Fitting a nanobody to a GIY-YIG endonuclease

The site posed a mixed chemical problem. Greasy loop residues lay near positively charged side chains and exposed backbone groups, so a binder had to cover nonpolar surface while finding partners for the polar atoms it buried. The target was a predicted endonuclease of the GIY-YIG superfamily from Sphingobacterium.

Target sequence: MNKYYTYIATDANRRYLQAGLTTNLNGTQQEISQGNPALFPFAVLNRMVLVEAFDNMQAAEKRLSELNGMCRLVKERLIRKQNPNWLSLNPTLPRTAGHKKTVVYA

Starting nanobody: QVQLQESGGGLVEAGGSLRLSCLGSGLFSTLDATGWFRQAPGKEREFVASIFNDIDDTNYADSVKGRFTISRDNAKNTVYLQMSSLKPEDTAVYYCAYDISFFRTVWGQGTQVTVSS

Predicted complex (target, then binder):
């Protein structure tokens, strides 16, 4: 059974937010610790502060598009609702059935 | 997906100036960051500058600091790169780009800048 995840990553100072999509949270956590988004070679965005799970790729891609359409303030509200302390989330996440979302705090 | 179209490239003498434009489609004003990259013949594409959508946070490669300025006009869905004090080493194809995901970048077609000595 394939799971699809959207996430928001940030740096230690919470200055930058970048959404992403992955099928492998553990692998992605390693990759974001070793690399940067192309537009931010000066930043290390290695803290996943929001993770949401989906049962299919179409739902995850739709959510990624929604996240990219949010201004900073809206993304911050979304993060704080489920992760008020902006903890770096554990890559092991509970599974969900259907298109329901799960946010995991570390 | 936002599409990007660069313009403003050309031939200019060393010491001269050019302004590049990157016109974005649709939801351009909602992108977190937009930036410029360049690729000289035989070299890898390199970062030039980036600008963050919701704040005036800008970042520059060391090789262009003090000479290049990135700016944005959300009403026109356009990001600019003002290039001054141009050097032959700045000769490259310049690309506008944004990250649609952490590891997925969308590129424009590029515009050629040639700086003659």
């Amino acid at each position: 059974m394939n799971k699809y995840y959207t996430y928001i990553a940030t740096d230690a100072n919470r200055r930058y937010l970048q959404a992403g999509l992955t099928t492998n949270l553990n692998g992605t956590q390693q990759e974001i610790s070793q690399g940067n988004p192309a537009l931010f070679p000066f930043a290390v965005l290695n803290r996943m502060v929001l993770v949401e799970a989906f049962d299919n790729m179409q739902a995850a891609e739709k959510r990624l598009s929604e996240l990219n359409g949010m201004c900073r303030l809206v993304k911050e509200r979304l993060i704080r609702k489920q992760n008020p302390n902006w903890l770096s989330l554990n890559p092991t996440l509970p599974r969900t059935a259907g298109h329901k979302k799960t946010v995991v705090y570390a | 997906q936002v599409q990007l179209q660069e313009s403003g490239g050309g031939l200019v003498e060393a010491g001269g100036s050019l302004r590049l434009s990157c016109l974005g489609s649709g939801l351009f004003s909602t992108l977190d960051a937009t930036g410029w990259f360049r690729q000289a013949p035989g070299k890898e594409r390199e970062f030039v500058a980036s600008i963050f959508n919701d704040i005036d946070d800008t970042n520059y490669a060391d090789s262009v600091k003090g000479r290049f300025t990135i700016s944005r006009d959300n009403a026109k869905n356009t990001v600019y790169l003002q290039m001054s004090s141009l050097k032959p080493e700045d000769t490259a194809v310049y690309y506008c780009a944004y990250d649609i995901s952490f590891f997925r970048t969308v590129w424009g077609q590029g515009t050629q800048v040639t700086v003659s000595s």

All structures and binding outcomes here came from prediction, and none was measured. Residues were numbered sequentially along each chain, not by an antibody scheme. Every mutation was made in the nanobody, on the best design so far, called the template.

At the start, the nanobody's framework residues F37 and F47 rested on the target loop running from P37 to F42. Its second binding loop, CDR2, met target R15, Y16 and R72, while CDR3 placed F102 among the target's strands and the neighboring helix and loop.

Trial 1 made S101K in CDR3, and computed binding went down sharply. The serine had hydrogen-bonded to the backbone of target L21. With lysine, no reliable arrangement of the complex emerged, so there were no new contacts to read. A long, charged side chain probably fitted poorly where a small hydroxyl had approached the target's main chain.

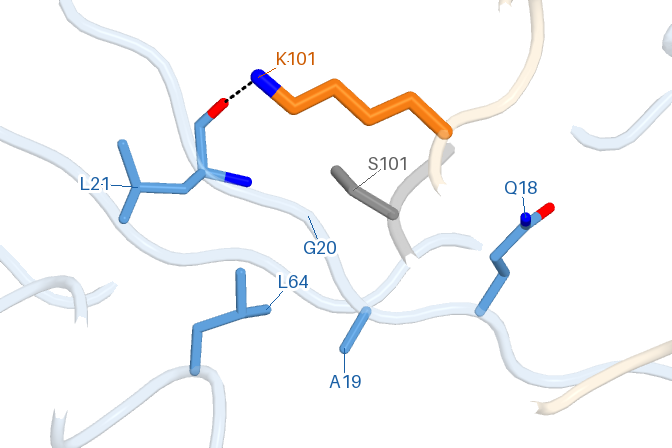
S101K beside target Q18, A19, G20, L21 and L64, with the old side chain in gray, the new one in orange and target residues in blue. Each close-up shows one of several predicted models, with close polar atoms joined by dashes; only those that persist from model to model count as bonds in the text.

Trial 2 made D32N in CDR1, and the design ranked higher. The aspartate had only grazed target L17, whereas asparagine hydrogen-bonded to that residue's backbone and lay against target N68. The two side chains are nearly the same size, but the amide is neutral and can donate a hydrogen bond, which plausibly explained the gain. Elsewhere, binder D54 lost its bond to the backbone of target R72 and gained a salt bridge with target K75. D32N was carried forward in the template.

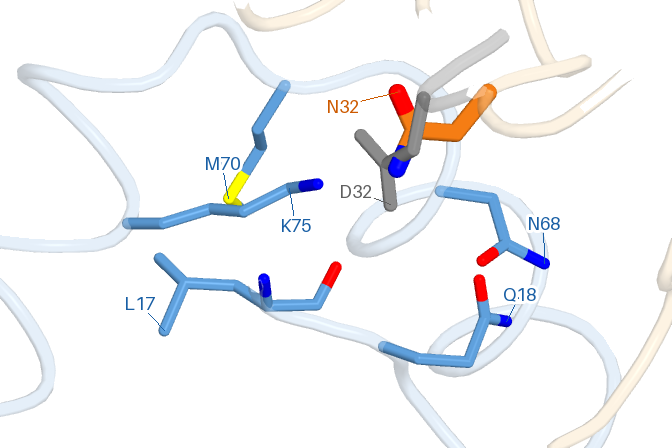
D32N with target L17, Q18, N68, M70 and K75.

In trial 3, S50Y in CDR2 ranked far below the template. Serine had touched target L39 and hydrogen-bonded to its backbone. Tyrosine lay against target F40 and F42 instead, and binder A33 and F37 lost contacts with the same loop. Aromatic packing can look attractive, but here the ring seemed to cost a backbone bond and disturb the fit around it.

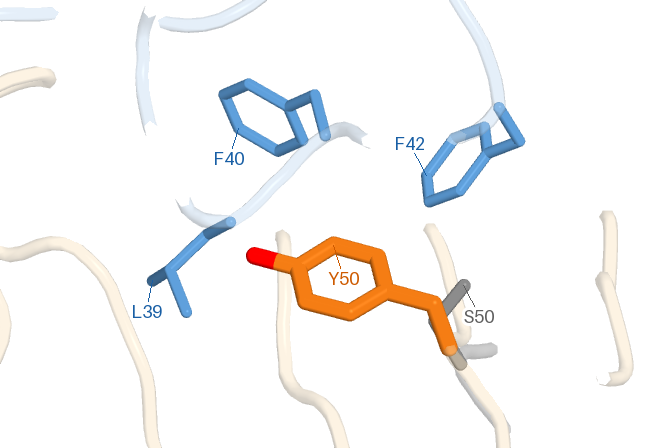
S50Y with target L39, F40 and F42.

Trial 4 tested F52R in CDR2, and computed binding fell steeply. Arginine kept the phenylalanine's contacts with target Y16 and F40 and added a hydrogen bond to the backbone of target L17, while binder N32 lost its own bond there. It also brought a positive charge close to target K75. Repulsion, together with the loss of a ring between aromatic neighbors, was the likely cost.

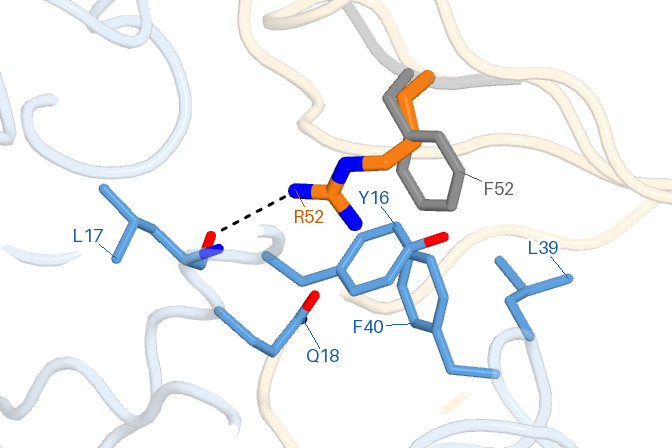
F52R with target Y16, L17, Q18, L39 and F40.

Trial 5 combined S50V+I55K+F103L and ranked lower. Valine touched target F42 but gave up the serine's bond to the backbone of target L39. Isoleucine had rested on target R15, whereas lysine found no stable partner. Leucine kept the phenylalanine's contacts with target E31 and I32, exchanging target G35 for P37. The first two changes looked the more damaging, but the trial could not separate them.

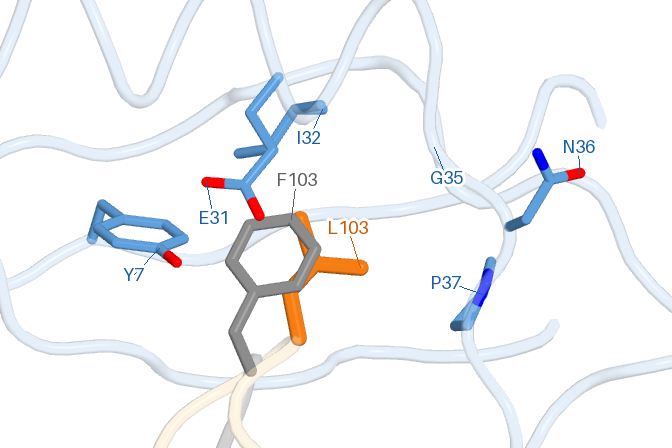
F103L with target Y7, E31, I32, G35, N36 and P37.

With I55G in trial 6, computed binding went far down. Glycine removed the CDR2 side chain that had leaned on target R15, and the nanobody could no longer be placed with confidence. Lost packing may have been responsible, as may the extra freedom that glycine gives a loop.

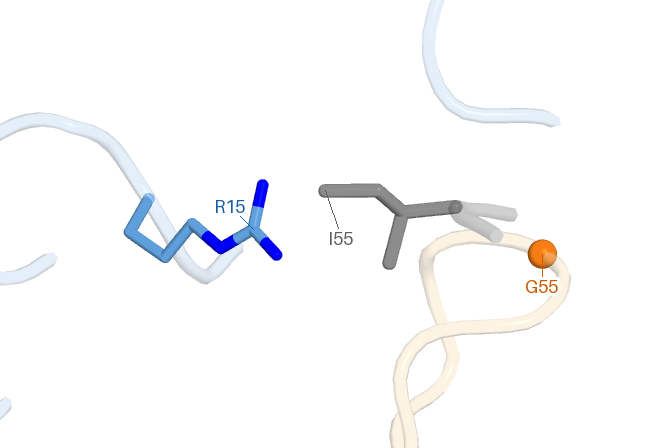
I55G with target R15.

Trial 7, A33P+I100T+F102L, ranked much lower. Proline kept contact with target F40 but traded target L39 for Q18, and threonine preserved the main-chain bond to target N68. Leucine retained the backbone pairing with target A19 but did not reach target A9, N36, P37 or L45 as phenylalanine had. Binder N32 and S50 also lost their bonds to the target backbone, so the damage was spread out and could not be assigned to one mutation.

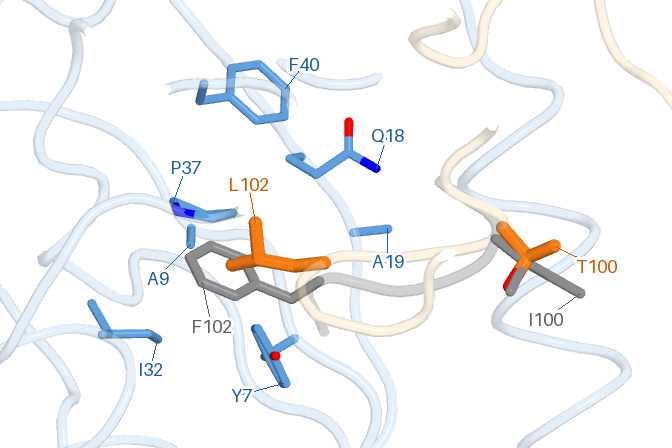
F102L and I100T with target Y7, A9, Q18, A19, I32, P37 and F40.

Trial 8 introduced N32R, and computed binding dropped a long way. Arginine hydrogen-bonded to target N68 but lacked the asparagine's bond to the backbone of target L17, and binder S50 lost its hold on target L39. Read alongside trial 2, this suggested that donating a hydrogen bond was not enough, and that the position suited a compact, neutral donor.

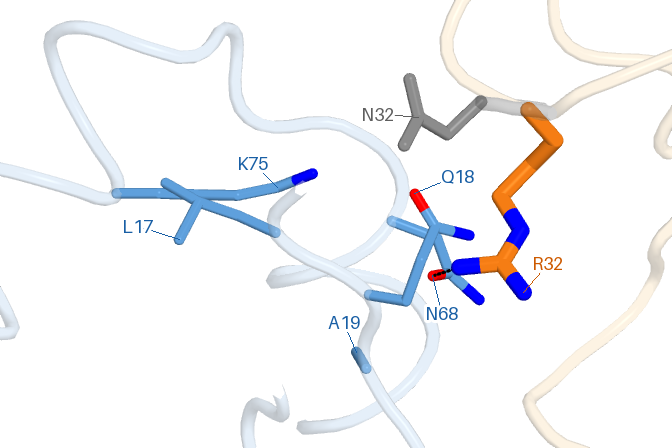
N32R with target L17, Q18, A19, N68 and K75.

Trial 9 introduced T34F+N59L+D99N, and computed binding went up. Binder position 34 only brushed target L39 before and after. Leucine at 59 gave up a hydrogen bond to target Y16 but packed against target Y16, P41 and F42, a patch well suited to a nonpolar side chain. Asparagine at 99 stayed against target L39, moved its backbone partner from target L39 to A38, and added a hydrogen bond to target Q18. Meanwhile, binder N32 switched from the backbone of target L17 to those of target N68 and M70. No single mutation could be credited, and all three joined D32N in the template.

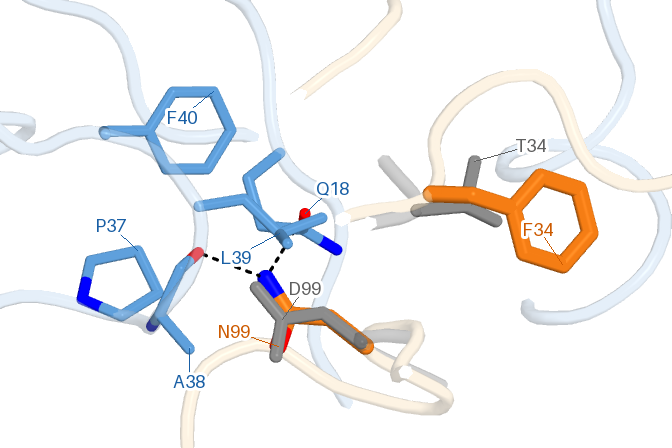
D99N and T34F with target Q18, P37, A38, L39 and F40.

In trial 10, A33F+I100V+S101H ranked far lower than this template. The new phenylalanine reached target L39 and F42, where alanine had made little contact. However, valine lost the main-chain bond to target N68, and histidine lay on target G20 without the serine's bond to target L21. Binder N32 lost its backbone partners too. Added bulk apparently failed to make up for these hydrogen bonds.

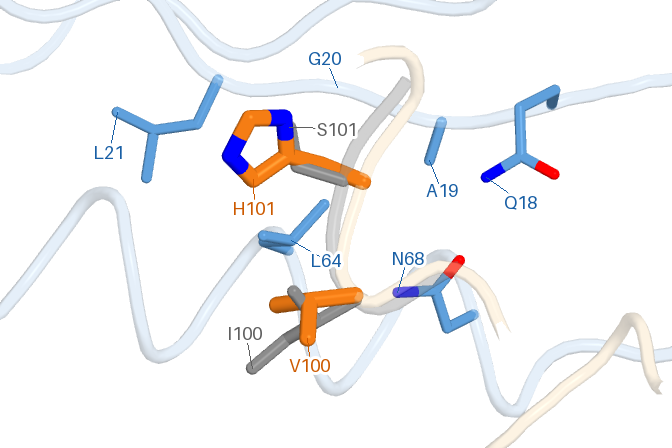
S101H and I100V with target Q18, A19, G20, L21, L64 and N68.

Trial 11 made D57V in CDR2, leaving computed binding about level. Aspartate had formed a salt bridge with target R15 and a hydrogen bond with target Y16, and valine scarcely reached either. Those polar contacts may have returned little more than the cost of stripping water from the charged groups. The template kept D57.

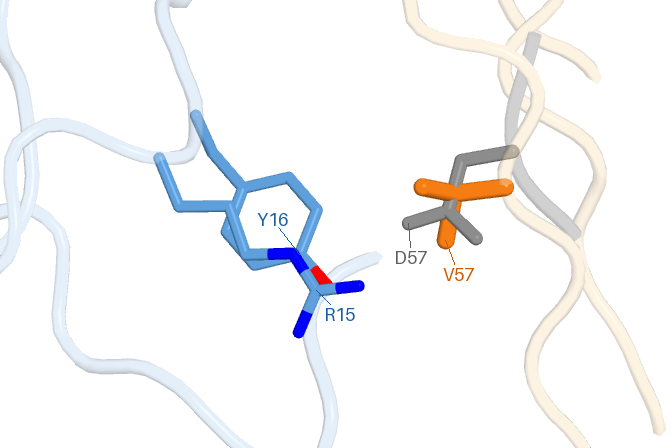
D57V with target R15 and Y16.

Trial 12, T30S+N99E+F102P, ranked about even with the template. Serine lost the threonine's backbone pairing with target G69. Glutamate gave up target Q18 but bonded to the backbones of target A38 and L39. Proline kept contact with target Y7, Q18 and P37 while losing the ring's other contacts and the bond to target A19. Binder A33 regained target L39 and F40, yet the contacts did not really explain why so much loss was tolerated. None of these mutations was kept.

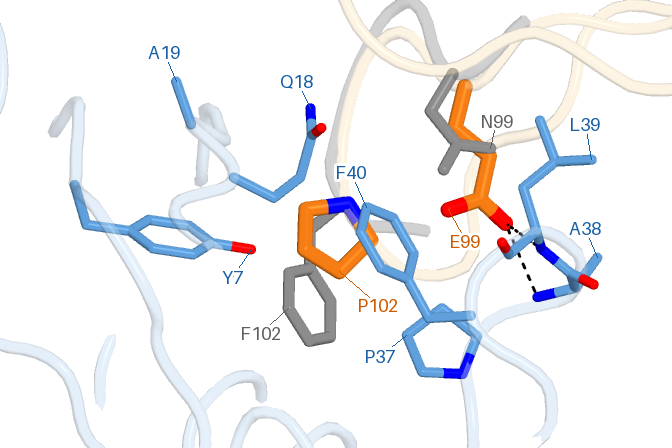
F102P and N99E with target Y7, Q18, A19, P37, A38, L39 and F40.

With F34Q+L59W+A97N in trial 13, the design ranked much lower. Binder positions 34 and 97 went from glancing contact with target L39 to no steady contact. Tryptophan hydrogen-bonded to target Y16 and touched target F42, but lacked the leucine's packing against target Y16 and P41. Poorer coverage of that patch could have contributed, as could effects of the two polar substitutions on the nanobody's own fold.

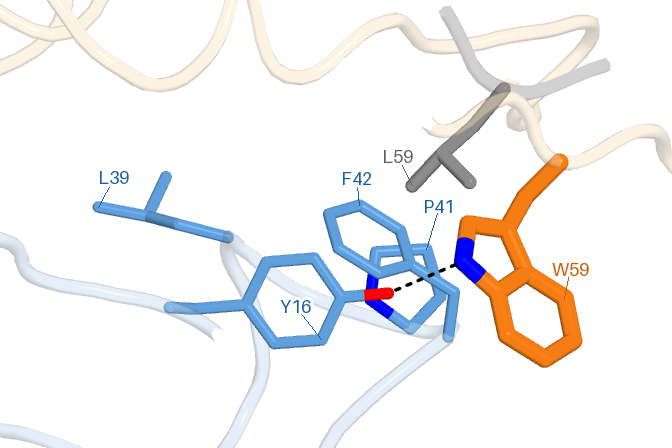
L59W with target Y16, L39, P41 and F42.

Trial 14 tested I55M, and computed binding went down. Methionine touched target R15, Y16 and R72 just as isoleucine had, so the local contacts offered no explanation. Farther away, binder F47, L59 and N99 each lost a contact with the target's nonpolar loop. The stiffer, branched isoleucine may have seated CDR2 better, an idea consistent with the glycine and lysine variants.

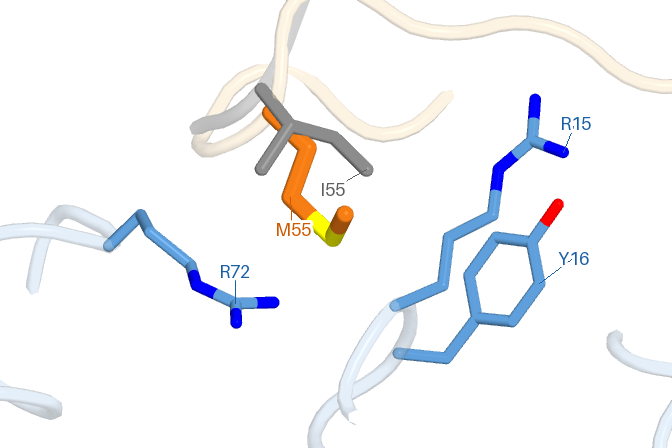
I55M with target R15, Y16 and R72.

Trial 15 combined F34P+A97H+N99D and ranked far lower. No dependable model of the complex was obtained. Binder F34 and A97 had hardly met the target, while N99 had bonded to target Q18 and A38. Since earlier templates had accommodated aspartate at 99, structural disruption by proline or histidine seemed the likelier cause, though neither was tested alone.

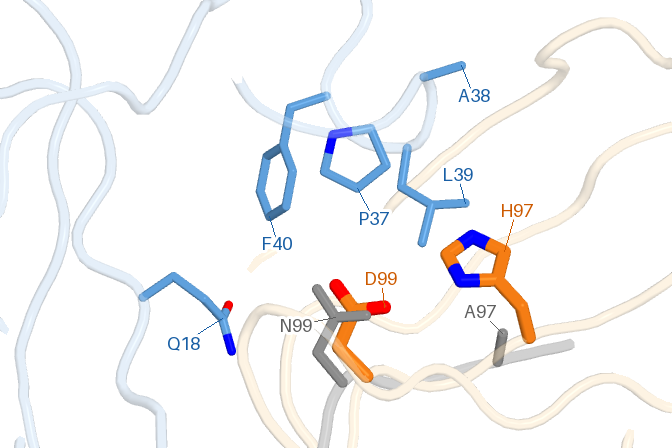
N99D and A97H with target Q18, P37, A38, L39 and F40.

In trial 16, Y98I+N99R+F103G sent computed binding sharply down. Binder Y98 had only skimmed target L39, N99 had supplied hydrogen bonds, and F103 had covered target E31 and I32. The mutant's placement was too uncertain to interpret. Removing two rings and inserting a long cation may have reshaped CDR3, but the individual effects were unknown.

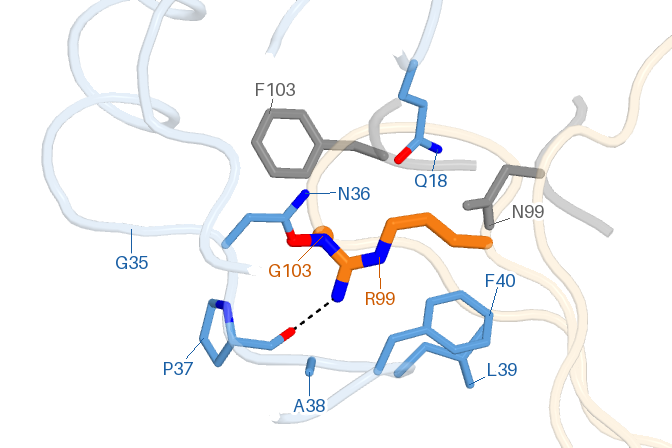
N99R and F103G with target Q18, G35, N36, P37, A38, L39 and F40.

The best design overall was the template from trial 9, carrying D32N+T34F+N59L+D99N. It ranked far higher than the starting nanobody, and its interface was predicted with confidence.

Final nanobody: QVQLQESGGGLVEAGGSLRLSCLGSGLFSTLNAFGWFRQAPGKEREFVASIFNDIDDTLYADSVKGRFTISRDNAKNTVYLQMSSLKPEDTAVYYCAYNISFFRTVWGQGTQVTVSS

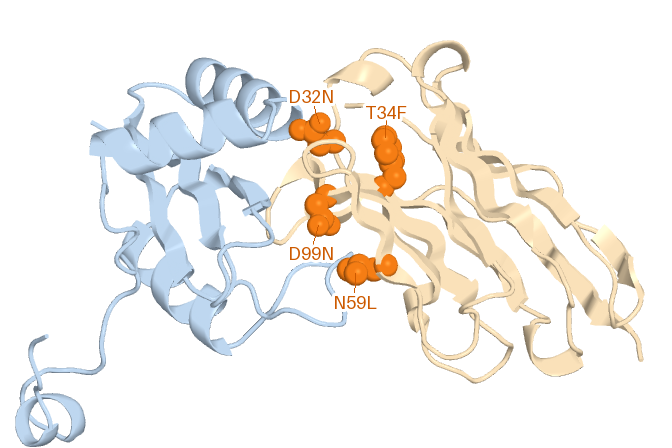
The whole final complex, with the target in pale blue, the binder in pale orange and the side chains that differ from the start as orange spheres.

Against this target, the predictions favored small, neutral polar side chains where the binder met exposed backbone: N32 beside target N68 and M70, S50 beside target L39, and S101 beside target L21. Around these they favored nonpolar packing, with aromatic F52 on target Y16, L39 and F40, and branched I55 on target R15, Y16 and R72. Binder L59 on the target's aromatic patch and N99 beside target Q18 also belonged to the favored pattern, though they were supported only as a group with F34. Binder F37, F47, D54 and F103 supplied further contacts whose separate worth was not tested.

The predictions were more tolerant at binder D57 and, in one combination, at T30, N99 and F102, so a well-connected residue was not always an essential one. The changes they disfavored most clearly were bulky replacements for the binder's two serines, arginine at 32 or at 52 near target K75, and loss of the isoleucine at 55.